Q: A phenylalanine on a helix, amid hydrophobic side chains and near the edge of a strand, marks this site on a Roadblock/LAMTOR2 domain-containing protein from Candida/Metschnikowiaceae.

The target sequence is: MLQPKHISKTLSQVLSLAGQGPISASLLSKKGLPLATVLVPNLDISSDNLKVFSLLAINAFHQQTKAKSADLDDWAVMDVDGNLRTMVKRFSTEGGPKNLMYVVIFYLSGYEDGKAKAQLDVLTETLENELQGYVAA

The starting minibinder is: HEEDEEEEEEEERRGGYLFIKLDINAEGLYRRMRRIIRELRADGDDDWADEVEQLFKRAQKNWPAFLRALKRL

Modelled complex:
């Protein structure tokens, strides 16, 4: 069973209080259900809109996989209106071959993708370790 | 909201990862969200599909405020 407060603490470690990095992060199920989401405080950004962008990013993964013509990647970047970037990484938990999950971070387009990727990789590895053996319903 | 600006739906590969450029317009975003909902229903996830549908309606209502907030960051 997920422990939402613990997962939220882990997700919060990538957040930037000064807007010099990710402003939000989420752990999502295979179908895009938000299992945990964190957002920098005092930001007037609706979580509903962020959830829509998470779903769009995951769906783009699905469309690429179905096409078969592309290399199978475990991460993607979606740029929204040139202002917000959504970076998503796919991973699986140990103990079940069908336990795909996603980590998503949101950051402003002025923040370097390479830095965001490094943060996302570390975050994903931490979550993989914390969620070892988790089976999503 | 009809959008005639240079907004485009683009997907391209960049050296081993997927890059997606999403220009928000009613037609493109709406079309992608309908596909997501349809796929969830086809998989038998009707309850989640209903929730996603309601989520999308709320997000559309907030769209102007969301864009303004992004510009202030």
């Amino acid at each position: 069973m997920l422990q939402p407060k613990h997962i939220s603490k882990t997700l919060s470690q990538v957040l930037s209080l000064a807007g010099q990095g990710p402003i939000s992060a989420s752990l999502l199920s295979k179908k895009g259900l938000p299992l945990a989401t964190v957002l920098v405080p005092n930001l007037d950004i609706s979580s509903d809109n962020l959830k829509v962008f998470s779903l769009l990013a995951i769906n783009a993964f699905h469309q690429q996989t179905k096409a078969k013509s592309a290399d199978l990647d475990d991460w993607a970047v979606m740029d929204v209106d040139g202002n917000l970037r959504t970076m998503v990484k796919r991973f699986s938990t140990e103990g079940g071959p069908k336990n795909l999950m996603y980590v998503v971070i949101f950051y402003l387009s002025g923040y370097e993708d390479g830095k965001a990727k490094a943060q996302l990789d570390v975050l994903t590895e931490t979550l993989e370790n914390e969620l070892q053996g988790y089976v999503a319903a | 909201h009809e959008e005639d600006e240079e907004e485009e739906e683009e997907e391209e590969r960049r050296g081993g990862y997927l890059f997606i450029k999403l220009d928000i317009n009613a037609e493109g975003l709406y079309r992608r969200m309908r596909r997501i909902i349809r796929e969830l229903r086809a998989d038998g996830d009707d309850d989640w599909a209903d929730e996603v549908e309601q989520l999308f309606k709320r997000a559309q209502k907030n769209w102007p405020a969301f864009l303004r907030a992004l510009k202030r960051l």

How do they meet?

A: Every structure and binding outcome here comes from computational prediction, not measurement. The binder's second strand pairs with the target's strand at V77 and D79. Its second and third helices cover the target helix carrying V52, L55, L56 and that phenylalanine, F53.

Q: The start is the running best. What comes of editing the binder with Y to F at position 17 and I to T at position 36?

A: The candidate scores about level, so neither edit stays. Without its hydroxyl, the strand's ring keeps target W75 and trades target V77 for D73. The smaller threonine on the second helix largely withdraws from target L55, L56 and N59.

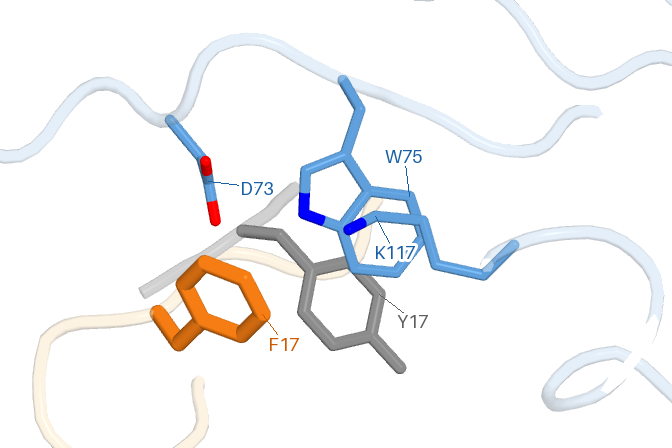
Y to F at position 17 near target D73, W75 and K117, with the old side chain gray, the new one orange and target residues blue. Dashes in these pictures mark polar contacts in a single prediction; the description keeps to bonds found in a majority of the models.

Q: And L to I at position 40 with A to L at position 59?

A: Predicted affinity is lower. On the third helix, A59 sits against target D48, N49 and V52. Leucine loses the contact with target D48 and the backbone hydrogen bond to target N49, perhaps through crowding. Position 40 has little contact to lose.

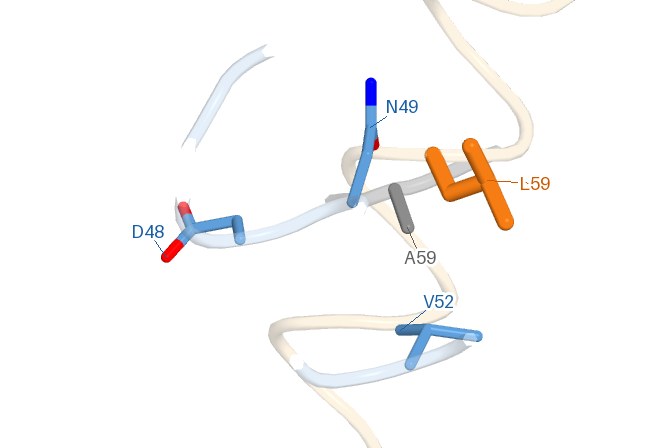
A to L at position 59, beside target D48, N49 and V52.

Q: What about K to L at position 21, V to T at position 52 and F to W at position 66?

A: This probably scores below the running best. L21 gains contact with target D79, but polar T52 only grazes target L55. The larger ring at 66 exchanges target L50 for L84.

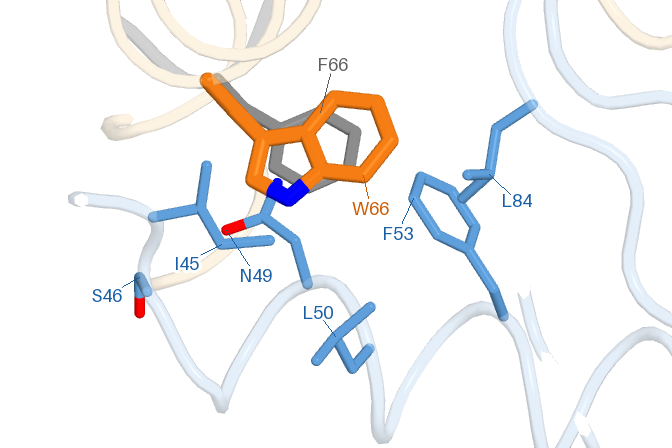
F to W at position 66, among target I45, L50, F53 and L84.

Q: How do I to L at position 20, L to I at position 22 and N to D at position 62 fare?

A: Predicted affinity hardly moves. Both strand residues remain hydrophobic, keeping their backbone hydrogen bonds and their contact with target M78. Position 62 stays peripheral.

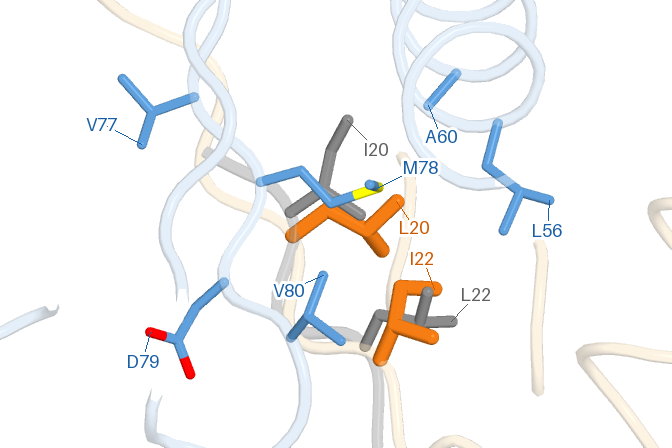
I to L at position 20 and L to I at position 22, along target V77 to V80.

Q: And I to M at position 24 with V to N at position 52?

A: The candidate roughly ties. The longer loop residue M24 reaches target F53 and V80, while N52 loosens its hold on target L55. A gain and a loss may cancel.

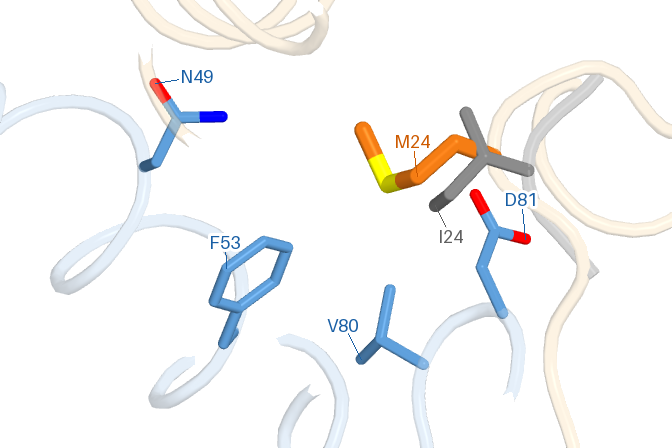
I to M at position 24, near target F53, V80 and D81.

Q: What follows from Y to K at position 17, L to I at position 40 and R to L at position 58?

A: They are predicted to destabilize the complex. K17 adds a salt bridge to target D113, but uncharged L58 removes the third helix's bridge to target D48, which may matter more. I40 loses a faint contact with target K31.

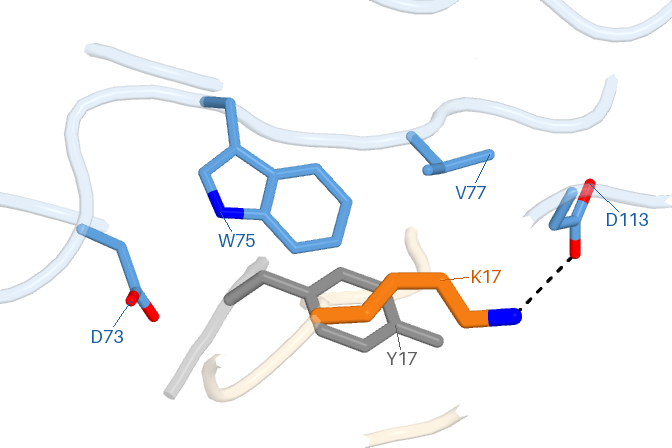
Y to K at position 17, with target W75, V77 and D113.

Q: Suppose the edits are I to L at position 20, I to L at position 36 and L to V at position 70?

A: That scores much like the running best. L20 loses its strand hydrogen bonds, L36 retains only target N59, and V70 shifts from target I45 and L84 to N83. The contacts don't explain why this costs so little.

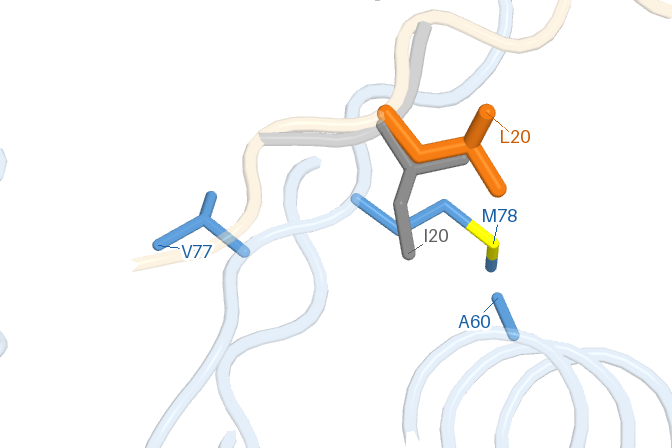
I to L at position 20, near target A60, V77 and M78.

Q: What about Y to R at position 17, L to Q at position 22 and F to T at position 66?

A: Predicted affinity is about unchanged. R17 moves to target D73, and Q22 gives up its strand pairing. T66 leaves target L50 and F53 but hydrogen-bonds to target N49 and the S46 backbone, possibly compensating.

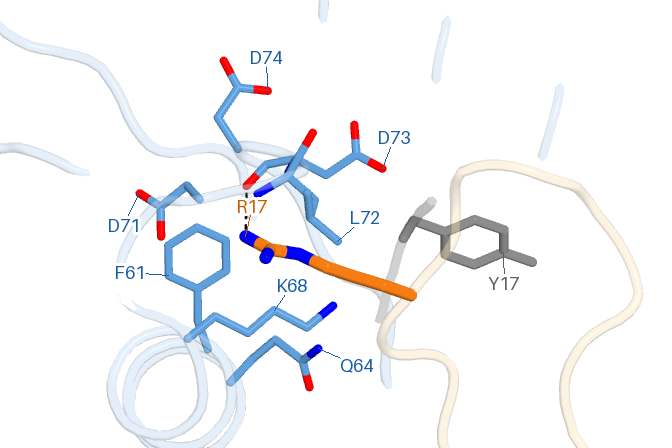
Y to R at position 17, near target K68, L72 and D73.

Q: And K to R at position 21 with L to M at position 67?

A: This candidate scores above the start and becomes the running best, carrying both edits forward. On the third helix, L67 only skims target D81, whereas flexible M67 rests against target N83. R21, like the lysine, just brushes target D79. The contacts point to methionine, but neither edit is tested alone.

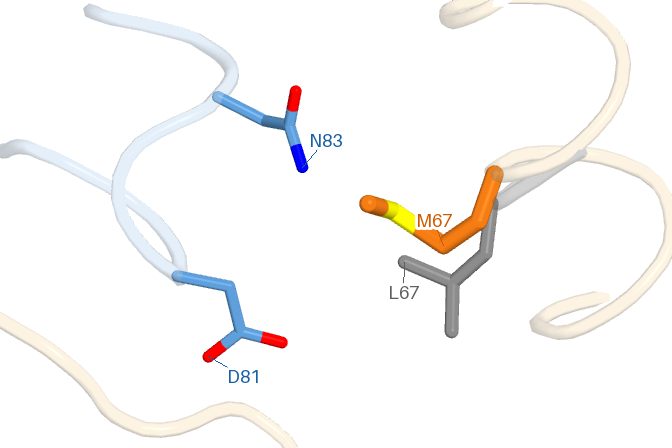
L to M at position 67, beside target D81 and N83.

Q: From there, what do L to V at position 29 and A to N at position 59 do?

A: Predicted affinity is far lower. V29 still meets target L56, and N59 keeps target N49 and V52, so local contacts don't explain the drop. Farther off, binder F19 and I20 lose target D79 and M78 respectively, which may reflect a shifted fit.

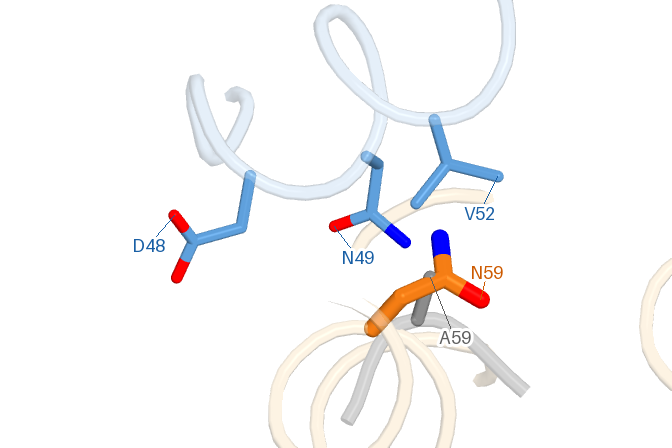
A to N at position 59, with target D48, N49 and V52.

Q: How about L to Y at position 55, R to K at position 58 and A to F at position 69?

A: It scores below the running best. The new third-helix rings add contacts, Y55 with target L55 and F69 with target L43. Yet K58 loses the salt bridge to target D48, suggesting that charge alone cannot replace arginine's reach and geometry.

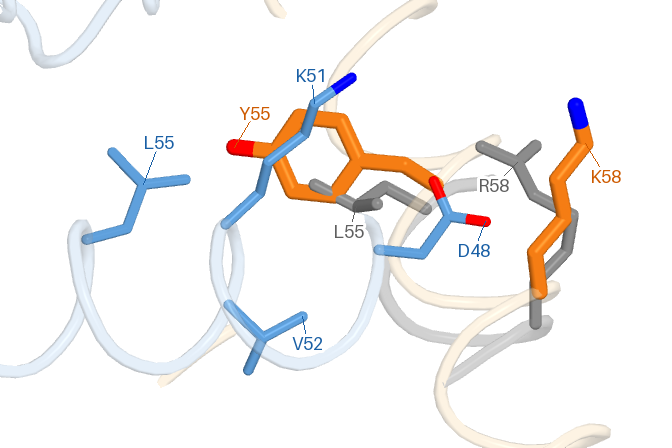
L to Y at position 55 and R to K at position 58, facing target D48, K51, V52 and L55.

Q: And L to M at position 22 with R to N at position 35?

A: There is no clear predicted change. Methionine preserves the strand pairing and the hydrophobic contact with target M78. Position 35 gives up only glancing contacts with target N59 and Q63.

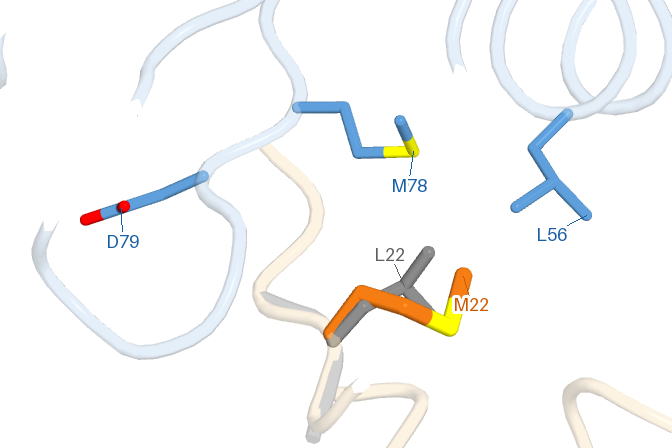
L to M at position 22, near target L56, M78 and D79.

Q: What happens with M to F at position 33, W to S at position 48 and A to T at position 59?

A: They are predicted to destabilize the complex greatly. W48 lies across the target's G32, L33 and P34 loop and hydrogen-bonds to its K31 backbone; tiny serine loses these interactions. T59 also loses the hydrogen bond to target N49. Either loss could outweigh F33's added contact with target L55.

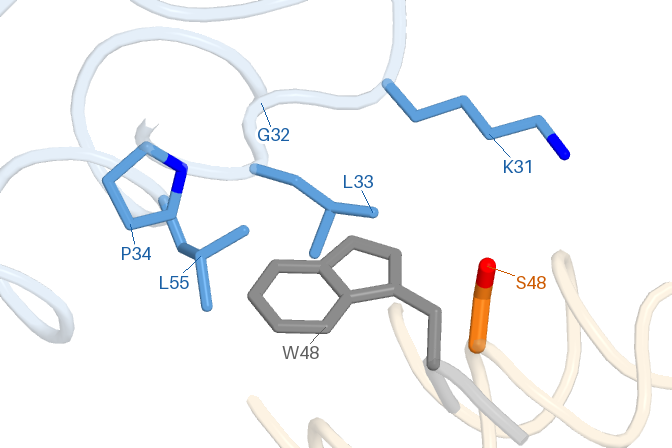
W to S at position 48, by the target loop from K31 to P34.

Q: And I to L at position 20, E to Q at position 39 and W to M at position 63?

A: Predicted affinity is higher, and all three edits join the running best. L20 keeps the strand pairing and target M78 but leaves target A60. M63 replaces tryptophan against target F53, and Q39, on the second helix, has no lasting contact. Binder L73 gains target I23, but the contacts offer no clear cause.

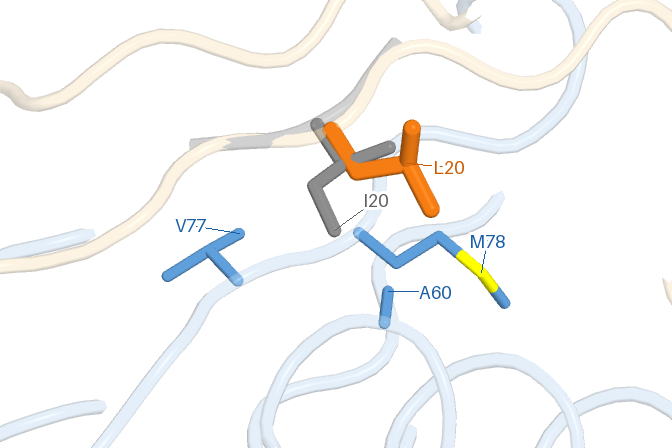
I to L at position 20, beside target A60, V77 and M78.

Q: On that design, what about L to N at position 18, D to R at position 23 and A to Y at position 69?

A: The candidate scores below it. R23 replaces a repulsion near target D81 with a salt bridge to target D79, and Y69 hydrogen-bonds to the target's D44 backbone. However, polar N18 loses leucine's packing against target A60 and Q64 and its pairing with target V77, plausibly the larger effect.

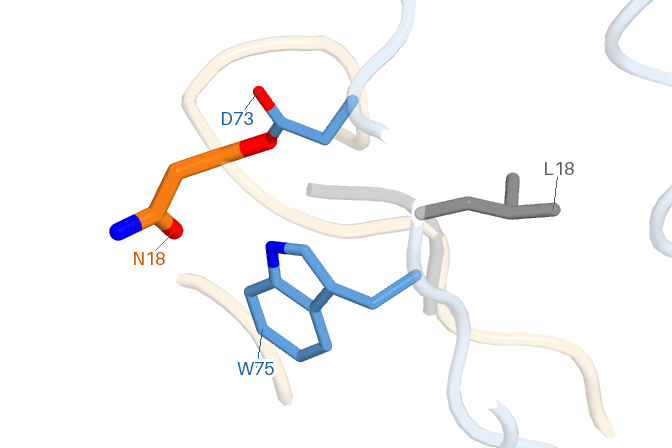
L to N at position 18, near target D73 and W75.

Q: How do R to L at position 14 and L to I at position 22 compare?

A: They score about even with the running best. Position 14, on the first strand, makes no regular target contact either way. I22 loses target F53 and V80 but keeps target M78 and the backbone pairing.

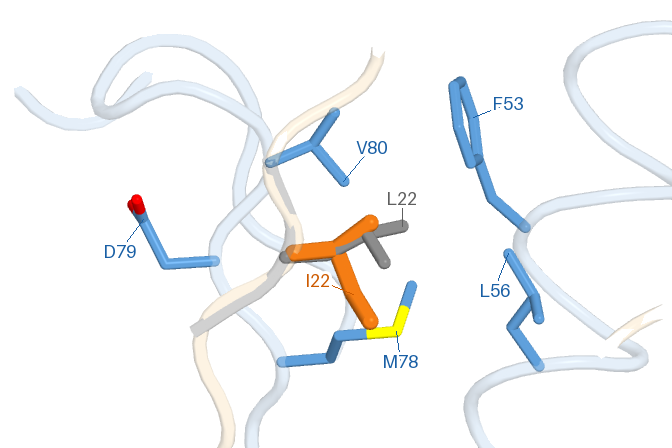
L to I at position 22, among target F53, M78 and V80.

Q: What of R to E at position 32, R to K at position 58 and M to I at position 67?

A: Predicted affinity is lower. E32 trades packing against target L56 for a hydrogen bond to target N59. K58 again lacks the bridge to target D48, and branched I67 scarcely reaches target N83. Any of these could contribute.

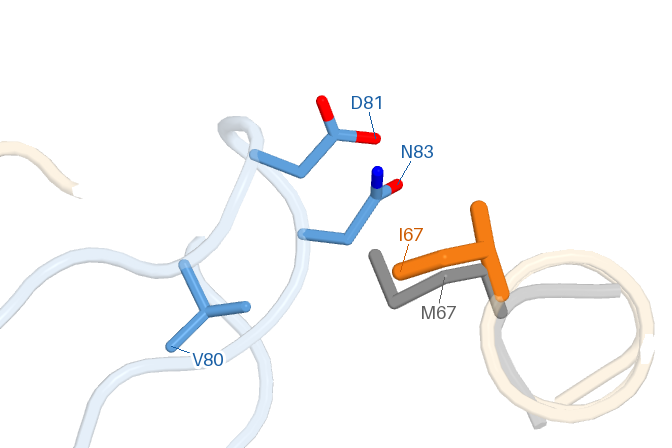
M to I at position 67, near target V80, D81 and N83.

Q: And V to L at position 52, N to A at position 62 and F to M at position 66?

A: This scores below the running best. Contacts at 52 and 62 change little, but M66 loses target L50 and L84, suggesting that the ring fills this hydrophobic patch better. Binder R13 also loses its salt bridge to target D73.

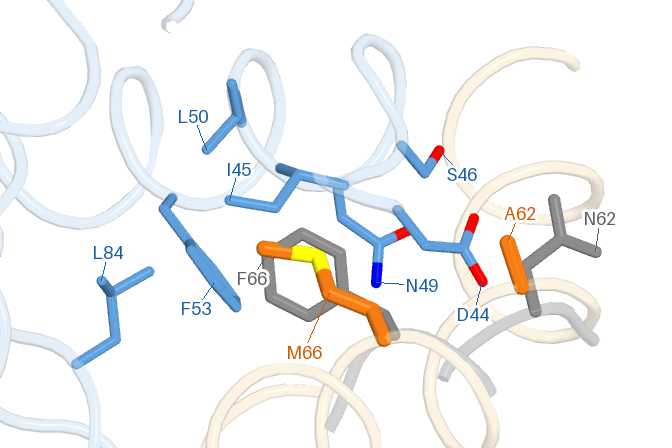
F to M at position 66 and N to A at position 62, near target I45, N49, L50, F53 and L84.

Q: Which design is best overall?

A: The running best, which scores above the start and has a confidently predicted interface. It carries L20, R21, Q39, M63 and M67.

Its sequence is: HEEDEEEEEEEERRGGYLFLRLDINAEGLYRRMRRIIRQLRADGDDDWADEVEQLFKRAQKNMPAFMRALKRL

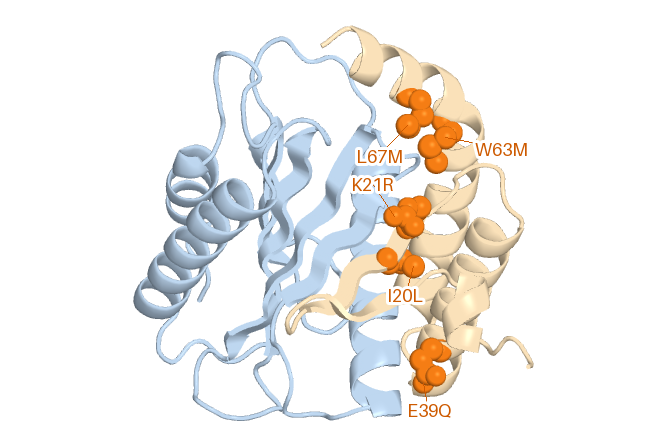
The final complex, with the target pale blue, the binder pale orange and side chains that differ from the start as orange spheres.

Q: What does this target want from a binder?

A: Since the edits come in groups, lessons about single positions are inferences. The predictions favor a strand paired along target V77 to D81, with hydrophobic side chains at binder positions 18 and 20; position 22 is more forgiving. They favor binder W48 on the target's K31 loop, R58 bridging to target D48, and a small alanine at 59 against target N49. Methionines at 63 and 67 suit target F53 and N83. Binder F66 appears preferable to tryptophan or methionine, although a candidate with hydrogen-bonding threonine holds level.

The predictions disfavor enlarging binder A59, replacing R58 even with lysine, shrinking W48 or making L18 polar. New salt bridges and extra aromatic contacts elsewhere do not rescue the candidates that make those edits.